A binder to this site on a bacterial DUF4283 domain-containing protein faces mixed chemistry: the helices expose aromatic and aliphatic side chains right beside glutamates, and the neighbouring loops carry both kinds of charge. Covering the nonpolar surface risks cutting those charges off from water. The binder here is an antibody Fv.

Target sequence: MEKASVFVEGEKEALVFKWIESEKAGKDLGEDAIHRWVKEHWWGYLRARWVEHLHGRRFWVELDRNDYGLLQREFMDQEVLLDRILDRIKAGHENLDIILWAQTFGLPMEQVFYILERIDINSRRLACKFASGN

Starting design: VH: QVQLVESGGGLVQPGRSLRLSCAASGFTFSNYNMHWVRQVPGKGLEWVSGIIAVANFLVYADFVKGRFTIARDNAKNSLFLQMNSLRAEDTALYYCAKSPPDYLTSPHRMDVWGQGTTVTVSS VL: AIQMTQSPSSLSASVGDRVTITCRTSQTTIYYLNWYQQKPGKAPKLLIYDVSNLQSGVPSRFSGSGYGTDFTLTISSLQPEDFATYFCQQSKLLTSAFGQGTKVEIK

Co-folded model of the target and the binder:
């Protein structure tokens, strides 16, 4: 399996965004569109890449902390619960949102807390380096 | 004024039990994460146990191994630590501590501490 | 289990010196690191939360920084009232750990 770069693929995403937004504006938005993509979308983009890495779906070079596939290995008996939590993480939900959702639906709270502990999403941060001027 | 006051420390023999209490005032007790932290004289701090206020979820350090039980009584604004099967290494000053309201980003940020209560485990 | 190592274990410095204390964690993804000050006979007092944020009432000579596994507490101009032991703490959702402490003595 080829290893991927969040910066290389992120820049491709930013360029697609620039092209789409420039089409809507009727003019080339240039670097301002790239800076806007970083401001508005980098953290959501990165969060989804962290989930892919920790779940063992795609290896992201800059994200590896010897934890590729960690969640799949540790929670293999809880695939459905894990997938539901990861979908919410990717959608931008925070720990509180997920905990309250799990309480509302009577989910096994001990397992929910342990999954969230191992994700550790609030510690998963990497600054975008291809638009550092903003 | 936010205050935490611990009590219930004392001298006990190994293998016996002791129950610590922490009386809280000056804040809406049920809304905050609460913790026990201990300190052996001349050594560092050691987190013992906590309650995550959302879902009232109880968490323990590995070294307690089912010997300690944390509980809260919101009607009495009180936090408790039941310590069973005490060992000499449990001898320490035990602090009660609370988090600020934003417990979801850093639930172990301890902005208010009590004065501590001393537990001595000795023959 | 989270492992926290502080350096140095103790130091002596003069009033006015710039003092730096480091904290290393066994977890490479930690951004939620707090610093506490403890004076003899007193409970710990929160100084810095979440790496770099100053707790209310803490003098601006205290600052925190860091990324990944390496974090620092800096006192830009040491004052006589700053002699104390300093502890770092890593916070996760469920678990927490403290460093072993750094004792700062003023000459």
């Amino acid at each position: 399996m080829e290893k991927a770069s969040v910066f290389v693929e992120g820049e491709k995403e930013a360029l697609v965004f620039k092209w789409i937004e420039s089409e809507k504006a009727g003019k080339d938005l240039g670097e301002d569109a790239i800076h806007r993509w970083v401001k508005e979308h980098w953290w959501g983009y990165l969060r989804a890449r962290w989930v892919e890495h920790l779940h063992g779906r795609r290896f992201w070079v800059e994200l590896d902390r010897n934890d590729y596939g960690l969640l799949q290995r540790e929670f293999m008996d809880q695939e459905v619960l894990l997938d539901r939590i990861l979908d919410r993480i990717k959608a931008g939900h925070e720990n509180l949102d997920i905990i309250l959702w799990a309480q509302t639906f009577g989910l096994p709270m001990e397992q929910v807390f342990y999954i969230l502990e191992r994700i550790d999403i609030n510690s998963r941060r990497l600054a975008c380096k291809f638009a550092s001027g903003n | 004024q936010v205050q935490l006051v611990e009590s219930g420390g004392g001298l006990v023999q190994p293998g016996r039990s002791l129950r610590l209490s922490c009386a809280a005032s000056g804040f809406t007790f049920s809304n905050y994460n609460m913790h026990w932290v201990r300190q052996v004289p001349g050594k560092g701090l050691e987190w013992v146990s906590g309650i995550i206020a959302v879902a009232n979820f109880l968490v323990y350090a590995d070294f307690v191994k089912g010997r300690f039980t944390i509980a809260r009584d919101n009607a009495k604004n009180s936090l408790f630590l039941q310590m069973n099967s005490l060992r000499a290494e449990d001898t320490a000053l035990y602090y009660c501590a609370k988090s600020p309201p934003d417990y979801l980003t850093s639930p172990h940020r301890m902005d208010v501490w009590g004065q501590g209560t001393t537990v001595t485990v000795s023959s | 289990a989270i492992q926290m190592t502080q350096s140095p274990s103790s130091l002596s410095a003069s009033v006015g010196d710039r003092v730096t204390i480091t904290c290393r964690t066994s977890q490479t993804t930690i951004y939620y690191l707090n610093w506490y000050q403890q004076k003899p006979g007193k409970a710990p007092k929160l100084l810095i939360y979440d790496v770099s944020n100053l707790q209310s009432g803490v003098p601006s000579r205290f600052s925190g920084s860091g990324y990944g596994t390496d974090f620092t507490l800096t006192i830009s101009s040491l004052q006589p009232e700053d002699f104390a032991t300093y502890f770092c703490q890593q916070s996760k959702l469920l678990t927490s750990a403290f460093g072993q402490g750094t004792k700062v003595e003023i000459k």

All structures and binding outcomes are computed predictions, not measurements. Numbering is sequential along each chain, so it differs from standard antibody schemes. Binder residues are marked VH or VL, and unmarked residues belong to the target.

At the start, VH I52, VH A55 and VH F57 of CDR-H2 surround F113, together with VL L93 and VL L94 of CDR-L3. CDR-H3 reaches L96, CDR-L1 lies against R65, N122, S123 and R125, and VL K92 forms a salt bridge with D120. Each mutant is built on the current lead, the best design so far.

Benchmarked against the starting design, the VL Y31F and VL Y32E mutant ranks higher for predicted binding. In CDR-L1, VL F31 gives up the tyrosine's contacts with S123 and R125, while VL E32 still hydrogen bonds to N122 but puts a negative charge near D120. Two CDR-L3 residues, VL K92 and VL T95, also loosen their hold on E117. These contacts do not explain the gain. Both changes are carried forward.

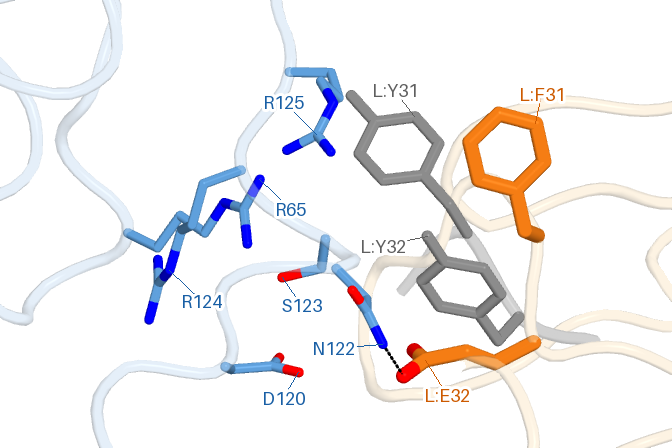
VL Y31F and VL Y32E near target D120, N122, S123 and R125, with old side chains gray, new ones orange and target residues blue. In every panel, a dashed line is a polar contact in that particular model; the description keeps to bonds found in a majority of the models.

The model says VH F57I with VH Y103L greatly weakens the interface. In CDR-H2, VH I57 retains the ring's partners, E110 and F113, and adds M109. In CDR-H3, VH L103 loses the tyrosine's glancing contact with L96. Nearby, VH V54 leaves L96 for F113, and VH A55 leaves F113 for M109. A branched side chain may seat CDR-H2 less well than a flat ring, although neither change is tested alone.

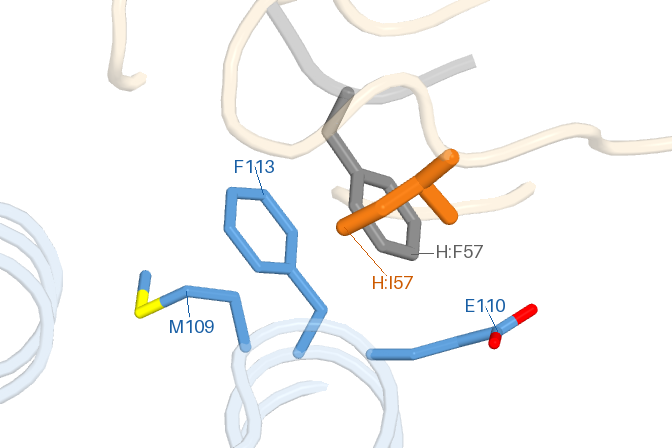
VH F57I beside target M109, E110 and F113.

For VH I52V with VH T105I, the predicted verdict is destabilizing. VH V52 still meets F113, with one carbon fewer to cover it. VH T105, in CDR-H3, makes a backbone hydrogen bond to N122, whereas the isoleucine only grazes that residue. Thinner packing or the missing bond could account for the loss, which comes despite a new contact between VL F31 and R125.

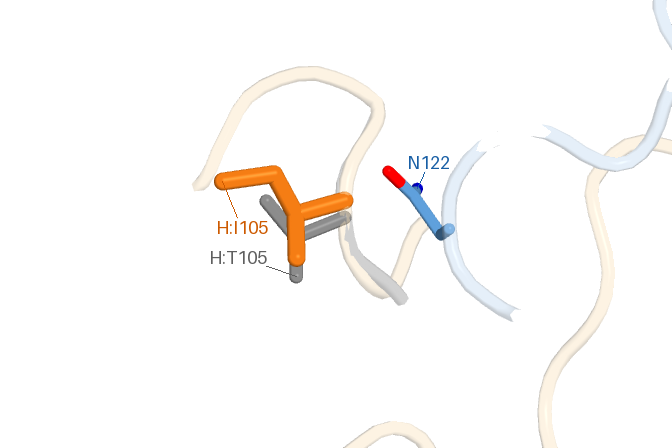
VH T105I beside target N122.

VH L104F with VL E32Y is a large predicted regression from the current lead. VH L104 rests against N95 and L96 and makes a backbone hydrogen bond to N122, but the phenylalanine holds no lasting contact. The restored VL Y32 bonds to N122, as the glutamate does. Contacts with E117 and R125 return elsewhere without rescuing the design. The ring may fit poorly where leucine sits, though the reversion could also contribute.

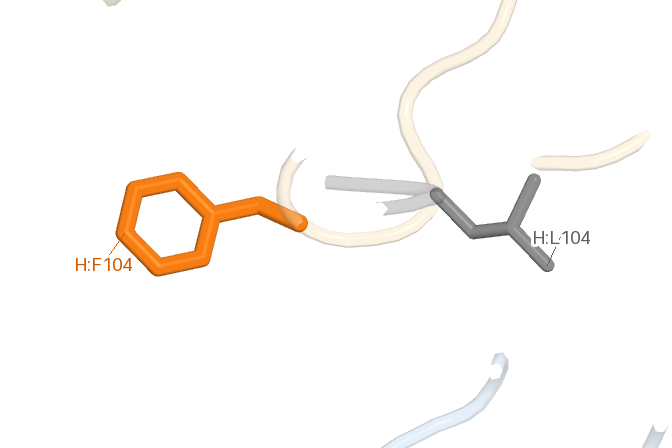
VH L104F, with the old binder laid onto the new pose and no target residue close enough to draw.

Against the current lead, the VH L58P and VL T95S mutant ranks higher for computed binding. VH position 58 makes no consistent target contact with either side chain, and VL position 95 only brushes E117 before and after. The contacts offer no explanation. Proline restricts the backbone and might steady CDR-H2 beside VH F57, but its effect cannot be separated from the serine's. Both changes join the lead.

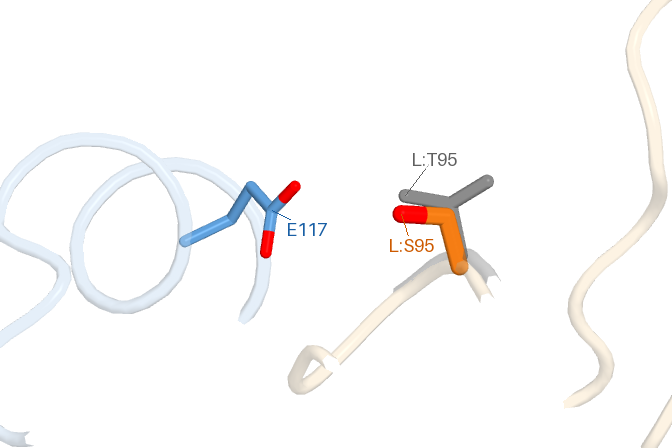
VL T95S beside target E117.

According to the model, VH A55R with VL T29N weakens the interface severely. In the lead, the methyl group of VH A55 sits against F113, and VL T29 just reaches S123. The mutant cannot be placed reliably on the target, so its contacts are unknown. A long, charged arginine is plausibly hard to accommodate where an alanine meets an aromatic ring.

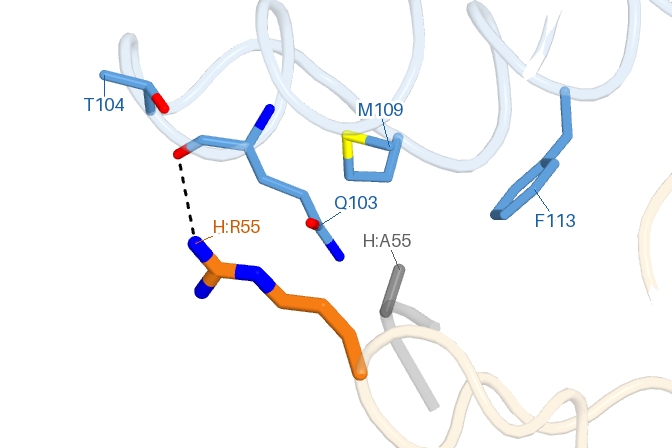
VH A55R among target Q103, T104, M109 and F113.

The computed verdict on VH A55G with VL L93G is strongly destabilizing. These changes remove the methyl that touches F113 and the leucine side chain that spans F113 and L116, and no trustworthy pose emerges. Glycine both strips away nonpolar surface and frees the backbone, so the likely cost is a looser enclosure of F113 by CDR-H2 and CDR-L3.

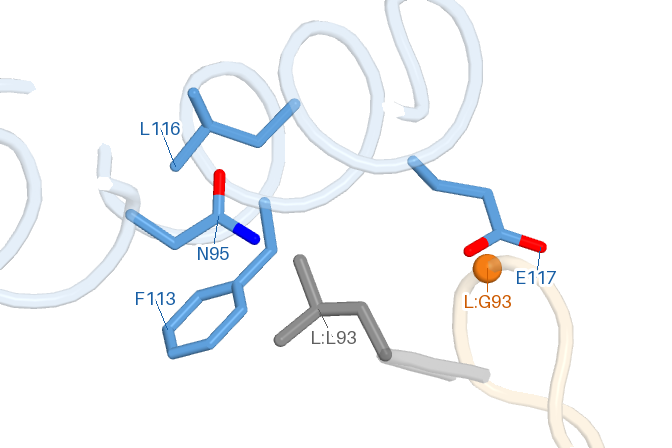
VL L93G laid onto the earlier design's pose, with target N95, F113, L116 and E117.

VL I30K with VL L94R marks a steep regression in predicted binding. VL I30 lies against S123 and R125, while the lysine keeps only R125 and sets positive charge beside positive charge. VL R94 retains F113 and forms a salt bridge with E117, but loses the leucine's contact with Y114. Repulsion and lost nonpolar packing seem to outweigh the new ion pair.

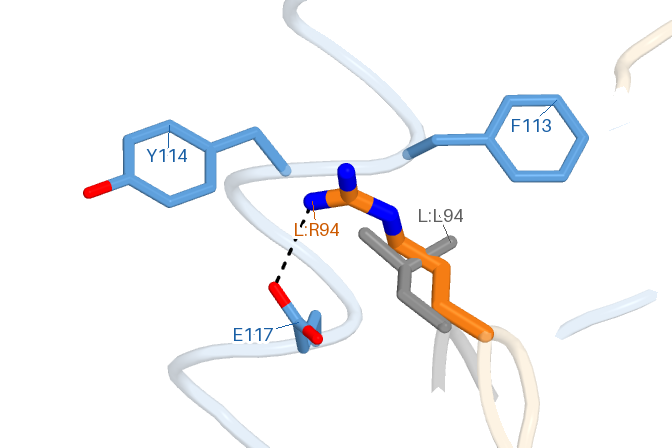
VL L94R beside target F113, Y114 and E117.

Compared with the current lead, the mutant carrying VH F57V, VH T105S and VL I30L ranks far lower for predicted binding. Beforehand, VH F57 covers E110 and F113, VH T105 skims N122, and VL I30 meets S123 and R125. Afterwards the pose is too uncertain to read. Losing the ring is the largest chemical difference and echoes the VH F57I mutant, but the two milder changes may share the cost.

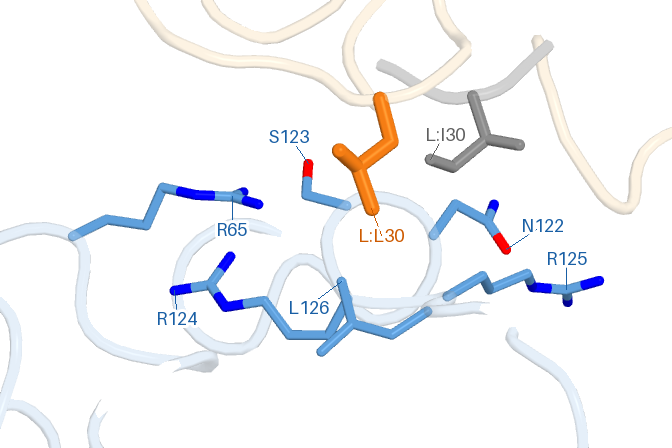
VL I30L near target R65, N122, S123 and R125.

The model says VL F31Y, VL E32G and VL L94V together strengthen the interface. VL Y31 touches N122 just as the phenylalanine does. VL G32 surrenders the hydrogen bond to N122 but removes the negative charge near D120. VL V94 keeps F113, Y114 and E117, and both it and VL L93 gain backbone hydrogen bonds to E117. VL K92 also picks up E117, and VH L104 picks up N95. Relieved repulsion and a closer seating of CDR-L3 are both plausible causes. All three changes are kept.

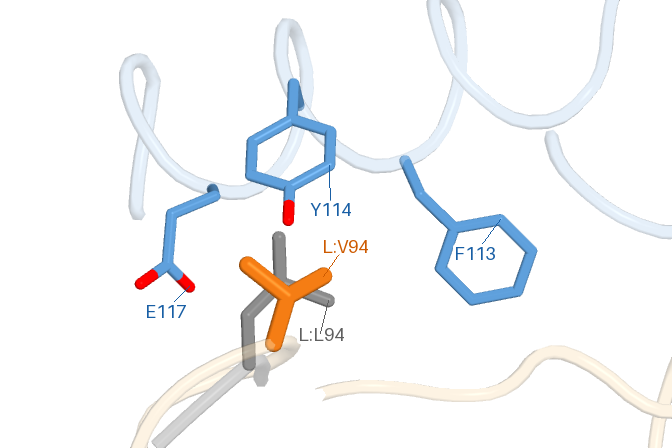
VL L94V beside target F113, Y114 and E117.

For VH Y103F with VL S95P, the prediction is heavily destabilizing. In the new lead, VH Y103 leans on L96 and VL S95 hydrogen bonds to E117. The mutant has no dependable placement. Proline has neither a hydroxyl nor a backbone NH to donate and may bend CDR-L3 away from E117, though the lost tyrosine hydroxyl could matter too.

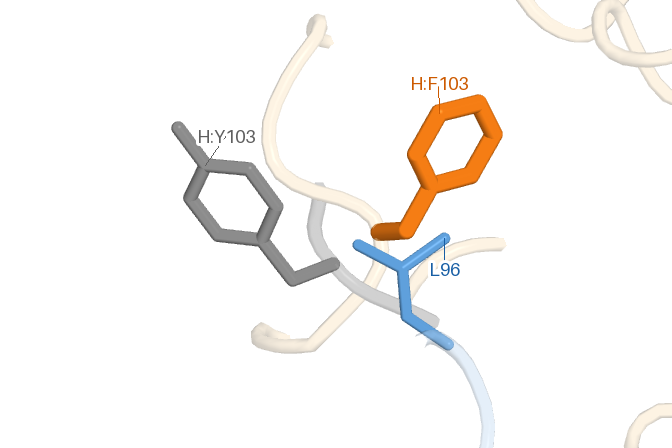
VH Y103F laid onto the earlier design's pose, with target L96.

Combining VH L104Y, VH T105I and VL L93F gives a large computed regression from the current lead. Aromatic rings replace the leucine on N95 and L96 and the leucine on F113 and L116, whose backbone also bonds to E117. The threonine being replaced has only a faint contact with N122. The model settles on no convincing complex, perhaps because the rings crowd spaces that suit leucine.

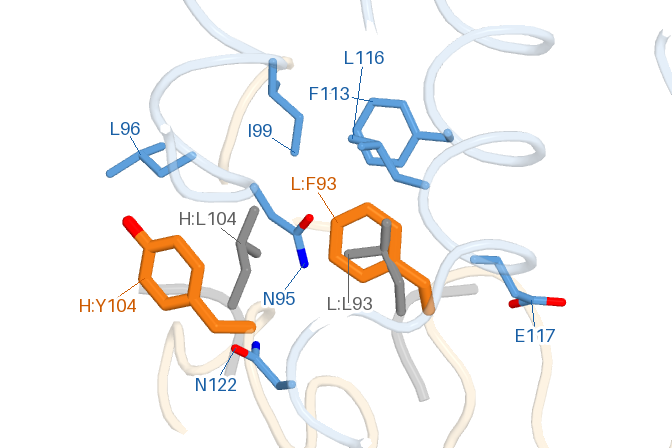
VL L93F and VH L104Y among target N95, L96, F113, L116 and E117.

Set against the current lead, the VL I30F, VL K92R and VL S95R mutant ranks lower for predicted binding. VL F30 keeps S123 but trades R125 for L126 and A127, and VL T28 loses R65. VL R92 bridges to both E117 and D120, where lysine bridges only to D120. VL R95 exchanges the serine's hydrogen bond for marginal contact with Y114 and E117. The extra salt bridge apparently fails to repay what is disturbed in the two loops.

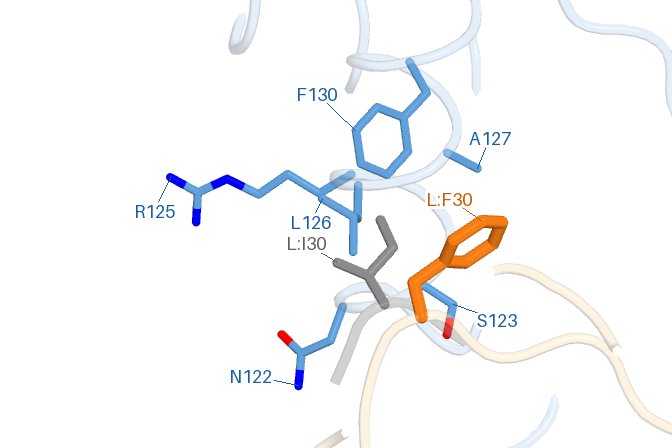
VL I30F near target S123, R125, L126 and A127.

In the model, VH L104W with VL L93N sharply weakens the interface. Tryptophan puts a much larger group where leucine meets N95 and L96, while asparagine offers a polar amide to the nonpolar F113 and L116. With no reliable structure for the mutant, crowding at one site and lost hydrophobic contact at the other remain inferences.

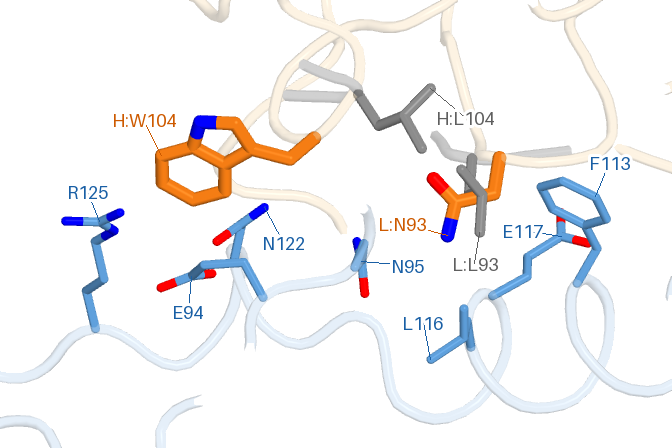
VH L104W and VL L93N near target N95, F113, L116 and E117.

The predicted verdict on VH A55G, VH F57L and VL V94L is strongly destabilizing. All three original residues touch F113. VH A55 also meets Q103, VH F57 meets E110 and Y114, and VL V94 meets Y114 and E117. The mutant's pose is unresolved. Since earlier leads tolerate VL L94, suspicion falls mainly on the smaller CDR-H2 side chains.

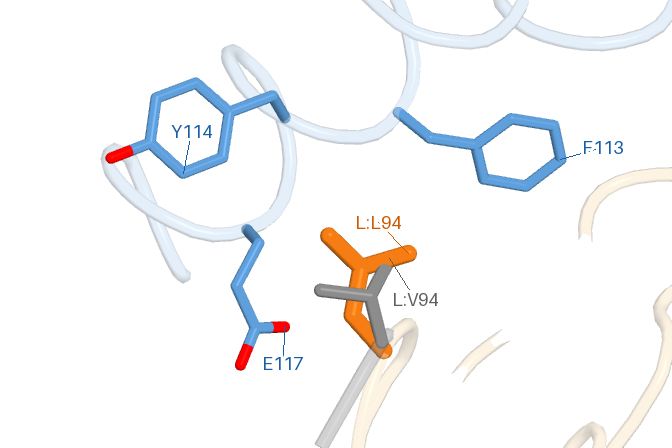
VL V94L beside target F113, Y114 and E117.

The best design overall is the lead produced by VL F31Y, VL E32G and VL L94V. It differs from the start by VH L58P, VL Y32G, VL L94V and VL T95S, ranks far higher for predicted binding, and has a confidently modelled interface.

Final design: VH: QVQLVESGGGLVQPGRSLRLSCAASGFTFSNYNMHWVRQVPGKGLEWVSGIIAVANFPVYADFVKGRFTIARDNAKNSLFLQMNSLRAEDTALYYCAKSPPDYLTSPHRMDVWGQGTTVTVSS VL: AIQMTQSPSSLSASVGDRVTITCRTSQTTIYGLNWYQQKPGKAPKLLIYDVSNLQSGVPSRFSGSGYGTDFTLTISSLQPEDFATYFCQQSKLVSSAFGQGTKVEIK

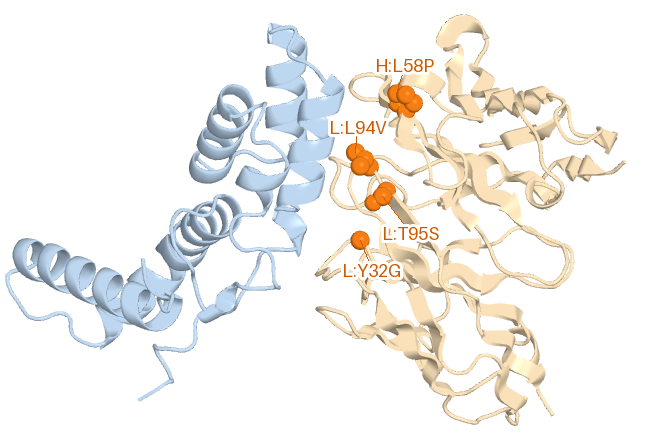
The whole final complex, with the target pale blue, the binder pale orange and side chains that differ from the start as orange spheres.

The predictions favor a closely fitted nonpolar collar around F113: isoleucine at VH 52, alanine at VH 55, phenylalanine at VH 57, leucine at VL 93 and a compact aliphatic residue at VL 94. VH V54, VH Y103 and VH L104 cover L96, and VL I30 lies against S123 and R125. Along the acidic edge, they favor hydrogen bonds to E117 from the CDR-L3 backbone and VL S95, with VL K92 paired to D120. Glycine at VL 32 and proline at VH 58 accompany the best result without holding the target directly.

Because changes always come in groups, the warnings at single positions are inferred. The predictions disfavor aromatic rings at VH 104, aliphatic replacements for VH F57, glycine or arginine at VH 55, and glycine, asparagine or phenylalanine at VL 93. They also argue against proline at VL 95, positive charge beside R125, and arginines in CDR-L3 whose salt bridges come alongside lost packing or hydrogen bonds.